Substitutions in an antibody Fv designed against Fis

The binder, an antibody Fv, covered a largely helical surface and adjoining loops on the DNA-binding protein Fis of Buchnera aphidicola subsp. Schizaphis graminum. This surface mixed aromatic and aliphatic side chains with polar and charged ones. All structures and binding outcomes were computational predictions, and none was measured experimentally.

Target sequence: MSEESMDTGFLVINTKDKQDKTVKKPLRILIKKSLENYFLHLDKSQCVSNLYQLVLSELEQPLLDIIMQHTRGNQTRAASIMGINRSTLRKKLKRYGMN

Starting design: VH: EVQLVESGGGLVQPGGSLRLSCAASGFELFLFAMNWVRQAPGKGLEWVGEIGHELAGYTTHYAESVKGRFTISRDDSKNSLYLQMNSLKTEDTAVYYCARRWYFAFFGGGSRSGFDPWGQGTTVTVSS VL: DIVMTQTPLSLSVTPGQPASISCKSSQSLLNEYIGNGLNWVLQKPGQSPQRLIYEASKRASGVPDRFSGSGSGTDFTLKISRVEAEDVGVYYCMQTLKLATFGQGTKLEIK

Predicted structure:
Amino acid sequence: MSEESMDTGFLVINTKDKQDKTVKKPLRILIKKSLENYFLHLDKSQCVSNLYQLVLSELEQPLLDIIMQHTRGNQTRAASIMGINRSTLRKKLKRYGMN
Amino acid sequence: EVQLVESGGGLVQPGGSLRLSCAASGFELFLFAMNWVRQAPGKGLEWVGEIGHELAGYTTHYAESVKGRFTISRDDSKNSLYLQMNSLKTEDTAVYYCARRWYFAFFGGGSRSGFDPWGQGTTVTVSS
Amino acid sequence: DIVMTQTPLSLSVTPGQPASISCKSSQSLLNEYIGNGLNWVLQKPGQSPQRLIYEASKRASGVPDRFSGSGSGTDFTLKISRVEAEDVGVYYCMQTLKLATFGQGTKLEIK
């Protein structure tokens, strides 16, 4: 069993350091670094208009996928686990074509 | 519900051009990378190309067999994907499918979910 | 490109019996963030392809539990515990770790 699958806390992501060793980093740090890199390499001619939803989708898609699998498609249980109302869950599922 | 519908296929002579469209419904296209896949008569599936979403920089990638001749574009406001095919060859005869790919732009990239949905396909026949 | 090799290329099965299809990749498909980028796709006669299994072992919505995927890295297997008439078609493995590539396909027929 890989180290990363056993040692990943809820919001901790395995990464490689400069010596190619697996290192645990908070998800928030990886998101920040990724966004800094994105803006550093952004072509000046590109119009950025959907950044919030695109960045949010990086988290929402896997969260919804896992929770819906865990609940075997039970939207009421899924909404309860996520701490959101069922109508909000349905809207998110429809947004990603997961309904 | 969640659906992709291709159109624009037909009969065309070698050297000709054709533009395929793929209309998405039941989800917001701008959130996904989109792919074209083709299947020649009696043959297996062959990847044609991919266009990324905004966070991926709308980058396009193509199979070597079509590079320089095919161009993928998207119009997220119309929930639509396009394939412009130029300098068509008889080898391009196939059913063309569009397919949605879930895409992770952060944390190593790549796709987790494969292609879902697939469209119904549109037939392109290139013959003299 | 990552080469995907399927075996067998054709399979004839008596209804109610199990079936197994192997897929090998030329490179590891395991990504530390997203797991295995290996998918199984079914194309029934006269239909478009449909997703069957993703992330090596996760069933797509609506796929019966008689379908199971297993494996990691370079070696993957699709199993059907009890083949039914509706399962006929061509099964493809496909990697999406990078730009997609497909195996040759395995045609499943009923004896």

Binder residues carry the prefix H: (heavy chain) or L: (light chain), target residues carry none, and numbering is sequential along each chain. Each variant was built on and compared with the baseline, the best design up to that point.

(1) L:N31R replaced a CDR-L1 asparagine that had no consistent target contact. There was reason to expect that it made binding neither stronger nor weaker, and it was not kept. The arginine also found no steady partner, which probably explained the tolerance.

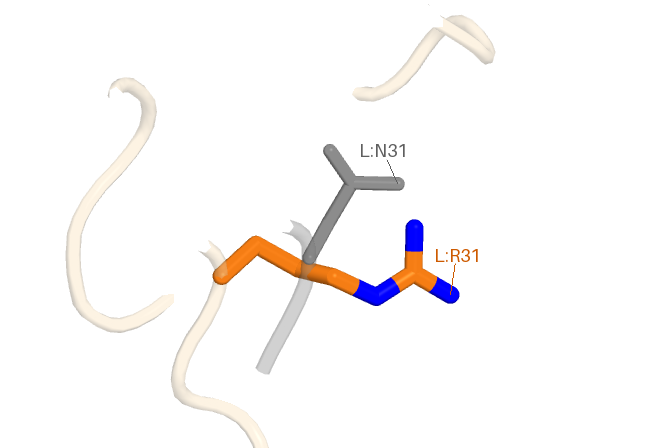
L:N31R, with no target residue near enough to draw; close-ups show the old side chain in gray, the new in orange and target residues in blue. Each close-up shows one of several predicted models, with close polar atoms joined by dashes; the discussion ignores those that don't recur across predictions.

(2) H:L31A shortened a CDR-H1 leucine that rested against R95 and Y96. Judged against the baseline, it diminished predicted binding and was rejected. The binder could no longer be placed with confidence, suggesting that a methyl group was too small to replace the leucine's packing.

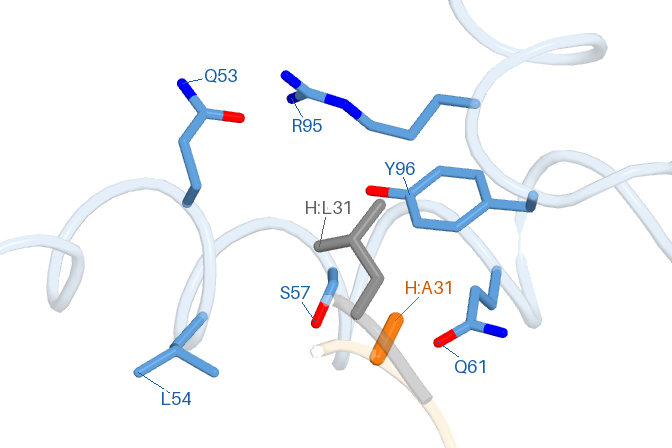
H:L31A, with target residues including L54, R95 and Y96.

(3) H:L31E + H:F32W + L:E32Y changed the same leucine, a neighbouring phenylalanine lying against Y96, and a CDR-L1 glutamate that grazed E4, N14 and T15. Carrying these, the binder was predicted to attach less firmly, and the baseline stood. No reliable pose emerged. Placing a charge at a hydrophobic contact was a plausible cause, although the substitutions were not separated.

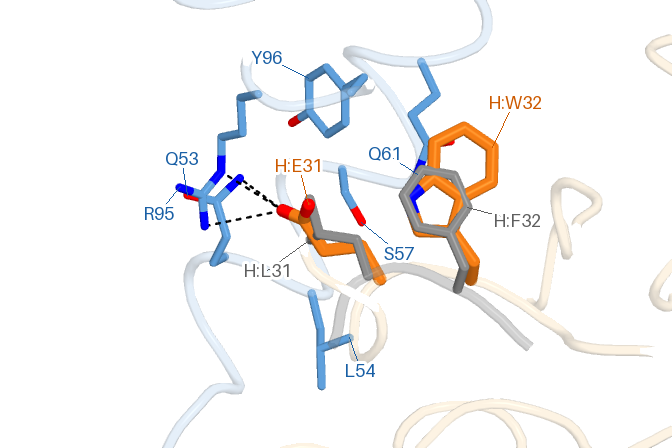
H:L31E + H:F32W, with target residues including Q61, R95 and Y96.

(4) H:L31P + L:K58R altered the leucine on R95 and Y96 and a CDR-L2 lysine lying against Q69. There was reason to expect about equal binding, and neither was retained. Proline still met Y96, while arginine only brushed Q69. New contacts of H:F27 with Y96 and H:F30 with R95 may have compensated for the missing leucine.

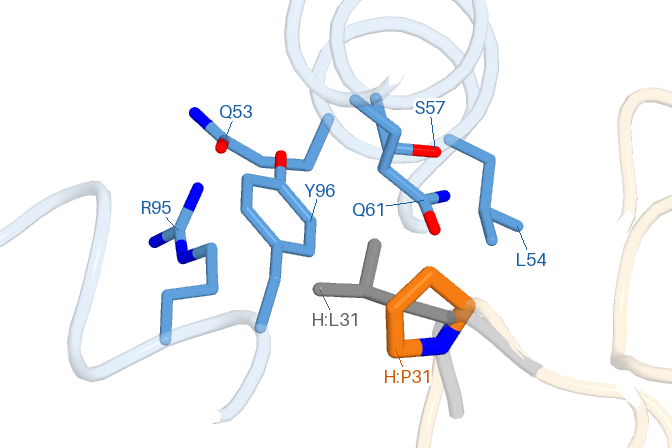
H:L31P, with target residues including Q53, R95 and Y96.

(5) H:E54Q + H:G57F + H:F107L changed two CDR-H2 positions and one in CDR-H3. The glutamate had contacted V48, N50 and L54, with hydrogen bonds to N50 and the S49 backbone; the glycine had grazed Q46, and the phenylalanine L30. Judged against the baseline, the set improved predicted binding, and all three were carried forward. H:Q54 kept the S49 bond and L54 contact, H:L107 brushed S34, and H:F57 lay against Y38, H41 and L42. Covering that aromatic and aliphatic patch with a ring plausibly helped, although its share was not isolated.

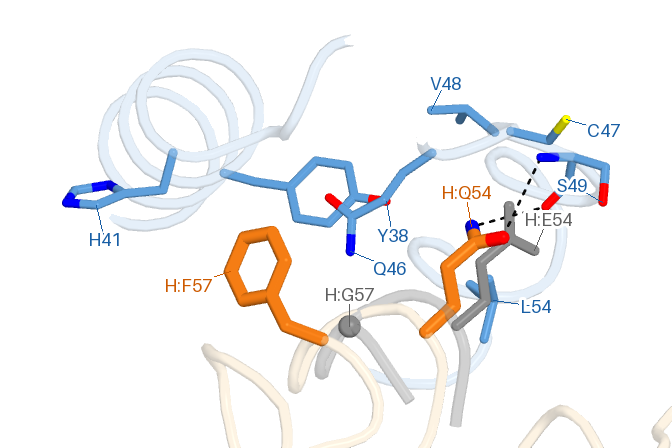
H:E54Q + H:G57F, with target residues including Y38, H41, S49 and L54.

(6) H:F104I + L:R59N replaced a CDR-H3 phenylalanine resting on P62 and a CDR-L2 arginine whose backbone hydrogen-bonded to Q69. With this pair, the binder was expected to attach less firmly, so it was dropped. Isoleucine only grazed E58, asparagine had no stable contact, and L:Y54 lost its hydrogen bond to D65. Aromatic rings stack well on proline, so losing that pairing may have contributed.

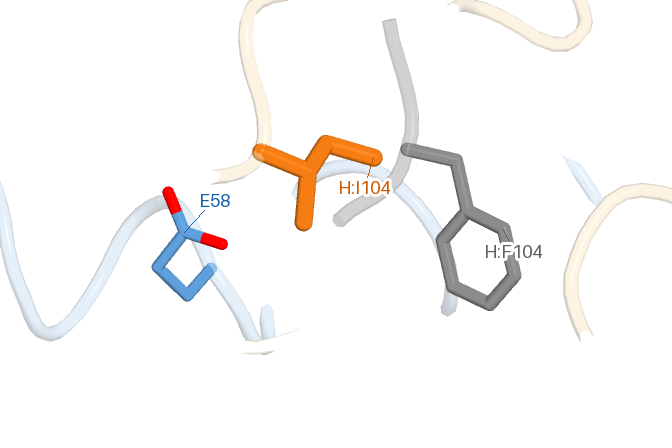
H:F104I near target E58, with the old binder superimposed on the new pose.

(7) H:F32Y added a hydroxyl to the CDR-H1 ring lying against Y96. Binding was expected to be neither stronger nor weaker, and the baseline remained. Tyrosine contacted Q61 and hydrogen-bonded to it and to the Y96 backbone. H:E28 and H:L31 each lost an interaction with R95, possibly cancelling the gain.

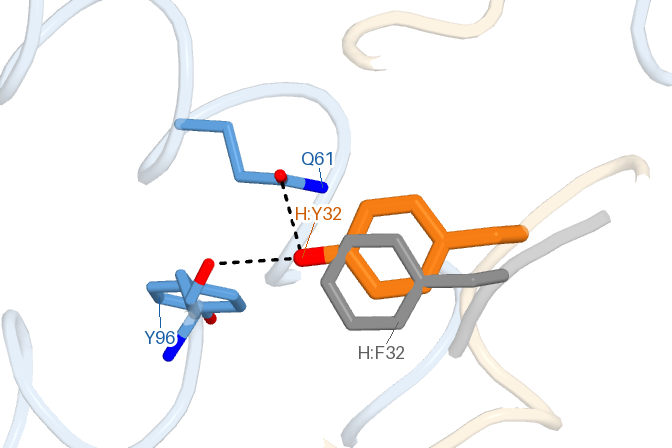
H:F32Y, with target residues Q61 and Y96.

(8) H:H53N + H:W102L replaced a CDR-H2 histidine that grazed L54 and E58 and a CDR-H3 tryptophan set against Y96 and M98. Relative to the baseline, the pair conferred greatly improved predicted binding, and both were adopted. Asparagine lightly touched L54, and leucine Y96 and G97. H:Y103 gained packing against Q61, while H:V2 and H:E28 lost contacts with G97 and R95, respectively. The contacts did not explain so large a gain, though removing bulk may have let CDR-H3 settle better.

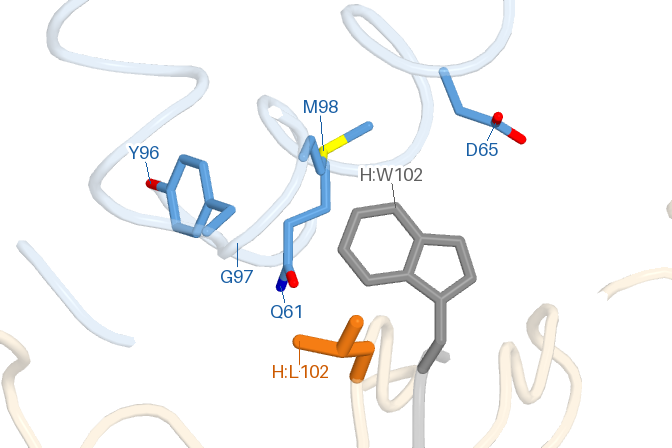
H:W102L, with target residues Q61, D65, Y96, G97 and M98.

(9) H:L31Q + H:R100L changed the CDR-H1 leucine, now against L54 and R95, and a CDR-H3 arginine that skimmed R95 and G97. Carrying both, the binder was predicted to attach far less firmly, and they were discarded. Glutamine kept the L54 contact and hydrogen-bonded to R95 and the Q53 backbone; H:L100 had no steady partner. The new bonds apparently failed to offset the loss of the H:E28 salt bridge to R95 and of packing by H:F32 on Y96 and H:Y103 on Q61.

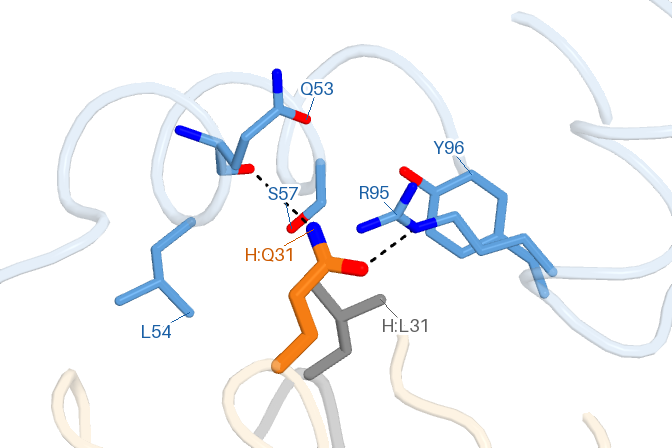
H:L31Q, with target residues including Q53, L54 and R95.

(10) H:L31K + H:F106K replaced that leucine and a CDR-H3 phenylalanine that contacted S34 and E58 and hydrogen-bonded to E58 through its backbone. There was reason to expect weaker binding, and neither was kept. H:K31 lay against S57 instead of L54 and R95, and H:K106 made no lasting contact. Repulsion between H:K31 and R95, or loss of the ring, could have been responsible.

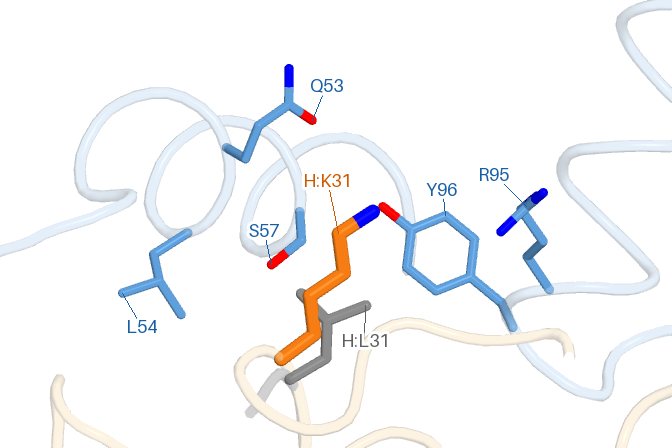
H:L31K, with target residues including L54, S57 and R95.

(11) H:L102Y + H:L107F enlarged two CDR-H3 leucines, the first brushing Y96 and G97 and the second S34. Judged against the baseline, the pair greatly diminished predicted binding and was rejected. Tyrosine reached M98 and phenylalanine I13 and L27, but H:Y103 left Q61. Several contact changes from variant 8 were reversed, suggesting that a large ring at H:102 favored a poorer arrangement despite the added contacts.

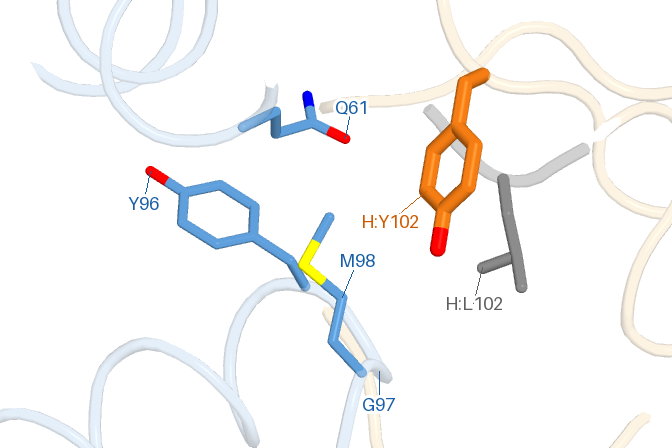
H:L102Y, with target residues Q61, Y96, G97 and M98.

(12) H:L31I + H:L55V + H:A105K changed the leucine on L54 and R95, a CDR-H2 leucine on Y38, L54 and E58, and a CDR-H3 alanine grazing E58. The binder was predicted to attach with about equal firmness, so the baseline stood. Isoleucine met R95 and Y96, valine retained Y38 and L54, and lysine only skimmed E58. The two conservative replacements probably preserved enough hydrophobic packing.

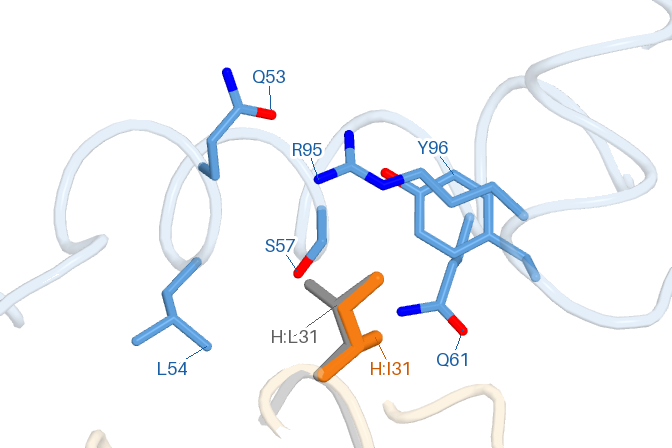
H:L31I, with target residues including L54, R95 and Y96.

(13) H:F57L + H:L102W + H:R112H replaced the ring on Y38, H41 and L42, the leucine brushing Y96 and G97, and a CDR-H3 arginine without a steady partner. There was reason to expect weaker binding, and the set was dropped. H:L57 met the same patch, tryptophan reached M98, and histidine stayed unengaged. H:E28 lost its salt bridge to R95 while gaining other contacts there. Renewed bulk at H:102 was a possible cause, consistent with variant 11.

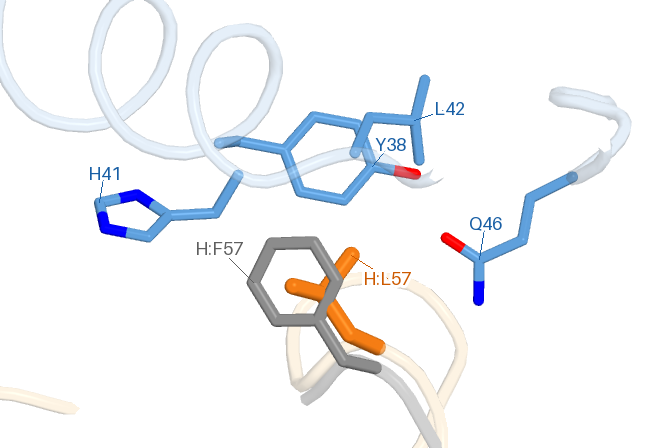
H:F57L, with target residues Y38, H41, L42 and Q46.

(14) H:E28D + H:F30N + H:A105K altered the CDR-H1 glutamate paired with R95, the nearby phenylalanine on N50, Q53 and L54, and the alanine grazing E58. Compared with the baseline, the set conferred much weaker modelled binding and was discarded. The pose shifted: aspartate hydrogen-bonded to Q53, asparagine only brushed N50 and L54, and lysine skimmed Q61, D65 and M98. Because variant 12 had tolerated H:A105K, the shortened CDR-H1 side chains were the likelier cause.

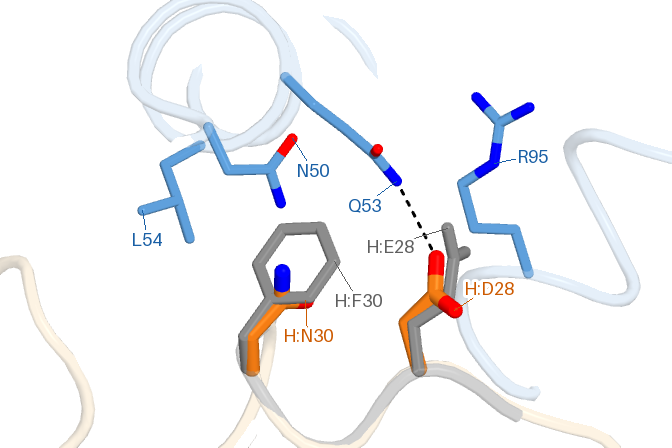
H:E28D + H:F30N, with target residues N50, Q53, L54 and R95.

(15) H:G52R replaced a CDR-H2 glycine that had no regular target contact. Carrying it, the binder was predicted to attach slightly more firmly, and this variant became the baseline. Arginine made no steady target contact either, so direct interactions did not explain the small gain.

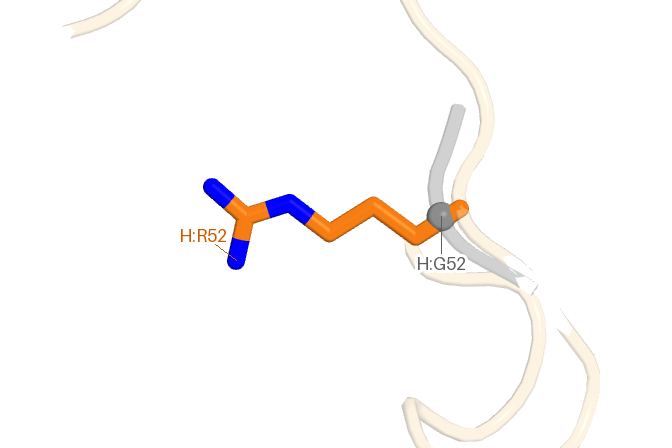
H:G52R, with no target residue near enough to draw.

(16) H:L31F + H:Q54E + H:L102W changed the leucine then on R95 and Y96, the glutamine contacting V48, L54 and the S49 backbone, and the leucine on G97. There was reason to expect far weaker binding, and none was retained. In a shifted pose, phenylalanine added Q53 and S57, glutamate added a hydrogen bond to N50, and tryptophan engaged Q61, D65 and M98. However, H:F30 left Q53, H:F57 left H41, and H:R112 lost the salt bridge it made to D65 in the baseline. The larger rings may have pushed the binder out of position.

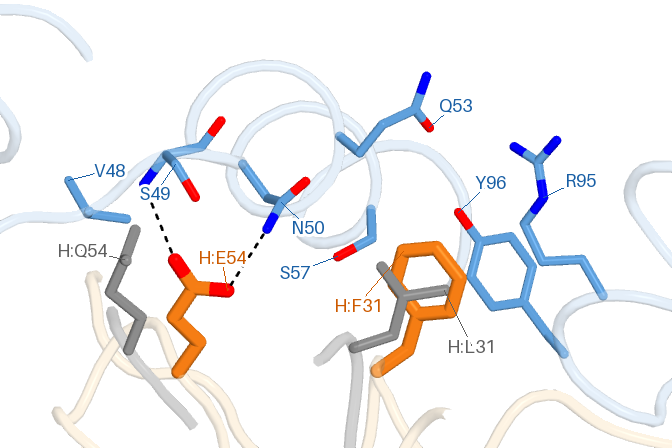
H:L31F + H:Q54E, with target residues including S49, N50, R95 and Y96.

(17) H:F57D replaced the CDR-H2 ring on Y38, H41 and L42. Judged against the baseline, it diminished predicted binding and was rejected. Aspartate hydrogen-bonded to Q46 but left the patch, while H:L55 lost Y38 and H:R112 its salt bridge. This single substitution suggested that the patch suited a hydrophobic side chain better than a small, charged one.

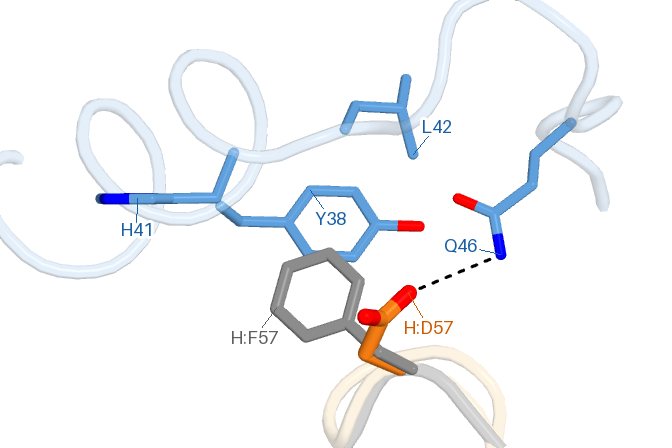
H:F57D, with target residues Y38, H41, L42 and Q46.

(18) L:S61Q lengthened a CDR-L2 serine that grazed N99. With it, the binder was expected to attach about as firmly as before, and the baseline was kept. Glutamine likewise only brushed N99, probably too peripheral a contact to matter. H:E1 gained a salt bridge to K94, while H:L55 lost Y38.

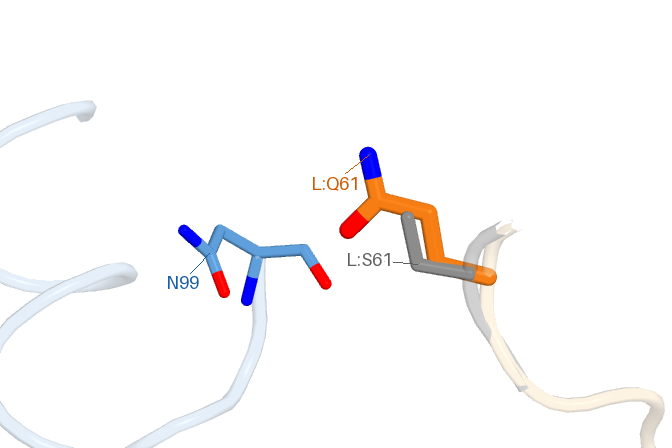
L:S61Q, with target residue N99.

The best design overall was variant 15, which carried H:G52R + H:H53N + H:E54Q + H:G57F + H:W102L + H:F107L. Its predicted binding was far better than that of the start, and its interface was modelled with moderate confidence.

Final design: VH: EVQLVESGGGLVQPGGSLRLSCAASGFELFLFAMNWVRQAPGKGLEWVGEIRNQLAFYTTHYAESVKGRFTISRDDSKNSLYLQMNSLKTEDTAVYYCARRLYFAFLGGGSRSGFDPWGQGTTVTVSS VL: DIVMTQTPLSLSVTPGQPASISCKSSQSLLNEYIGNGLNWVLQKPGQSPQRLIYEASKRASGVPDRFSGSGSGTDFTLKISRVEAEDVGVYYCMQTLKLATFGQGTKLEIK

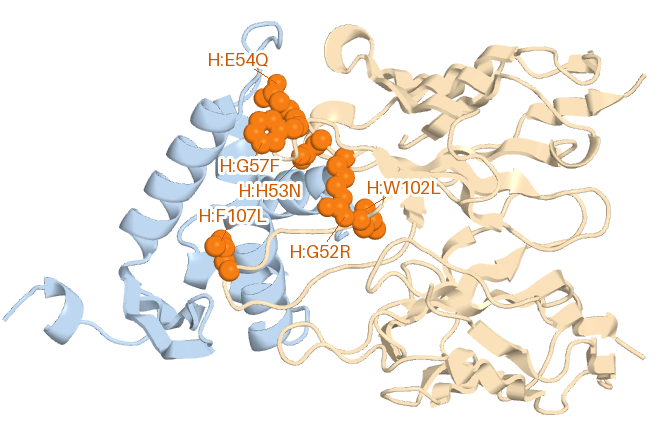
The final complex, with the target in pale blue, the binder in pale orange and side chains differing from the start as orange spheres.

Against this surface, the predictions favored an interface carried by the heavy chain. In CDR-H1, they favored a glutamate at H:28 reaching R95, aromatic rings at H:30 over N50, Q53 and L54 and at H:32 against Y96, and a medium-sized nonpolar residue at H:31 against R95 and Y96. In CDR-H2, they favored glutamine at H:54 bonding to the S49 backbone, an aliphatic residue at H:55 on Y38 and L54, phenylalanine at H:57 over Y38, H41 and L42, and, slightly, arginine at H:52. In CDR-H3, the preferred arrangement placed a compact leucine at H:102 beside G97 and paired H:R112 with D65.

The predictions disfavored alanine at H:31 and aspartate at H:57, each tested alone. On the less certain evidence of combined substitutions, they also disfavored polar, charged or aromatic residues at H:31, large rings at H:102, and removal of the rings at H:30, H:104 or H:106. Overall, they favored hydrophobic side chains sized to their sites over extra bulk or extra hydrogen bonds.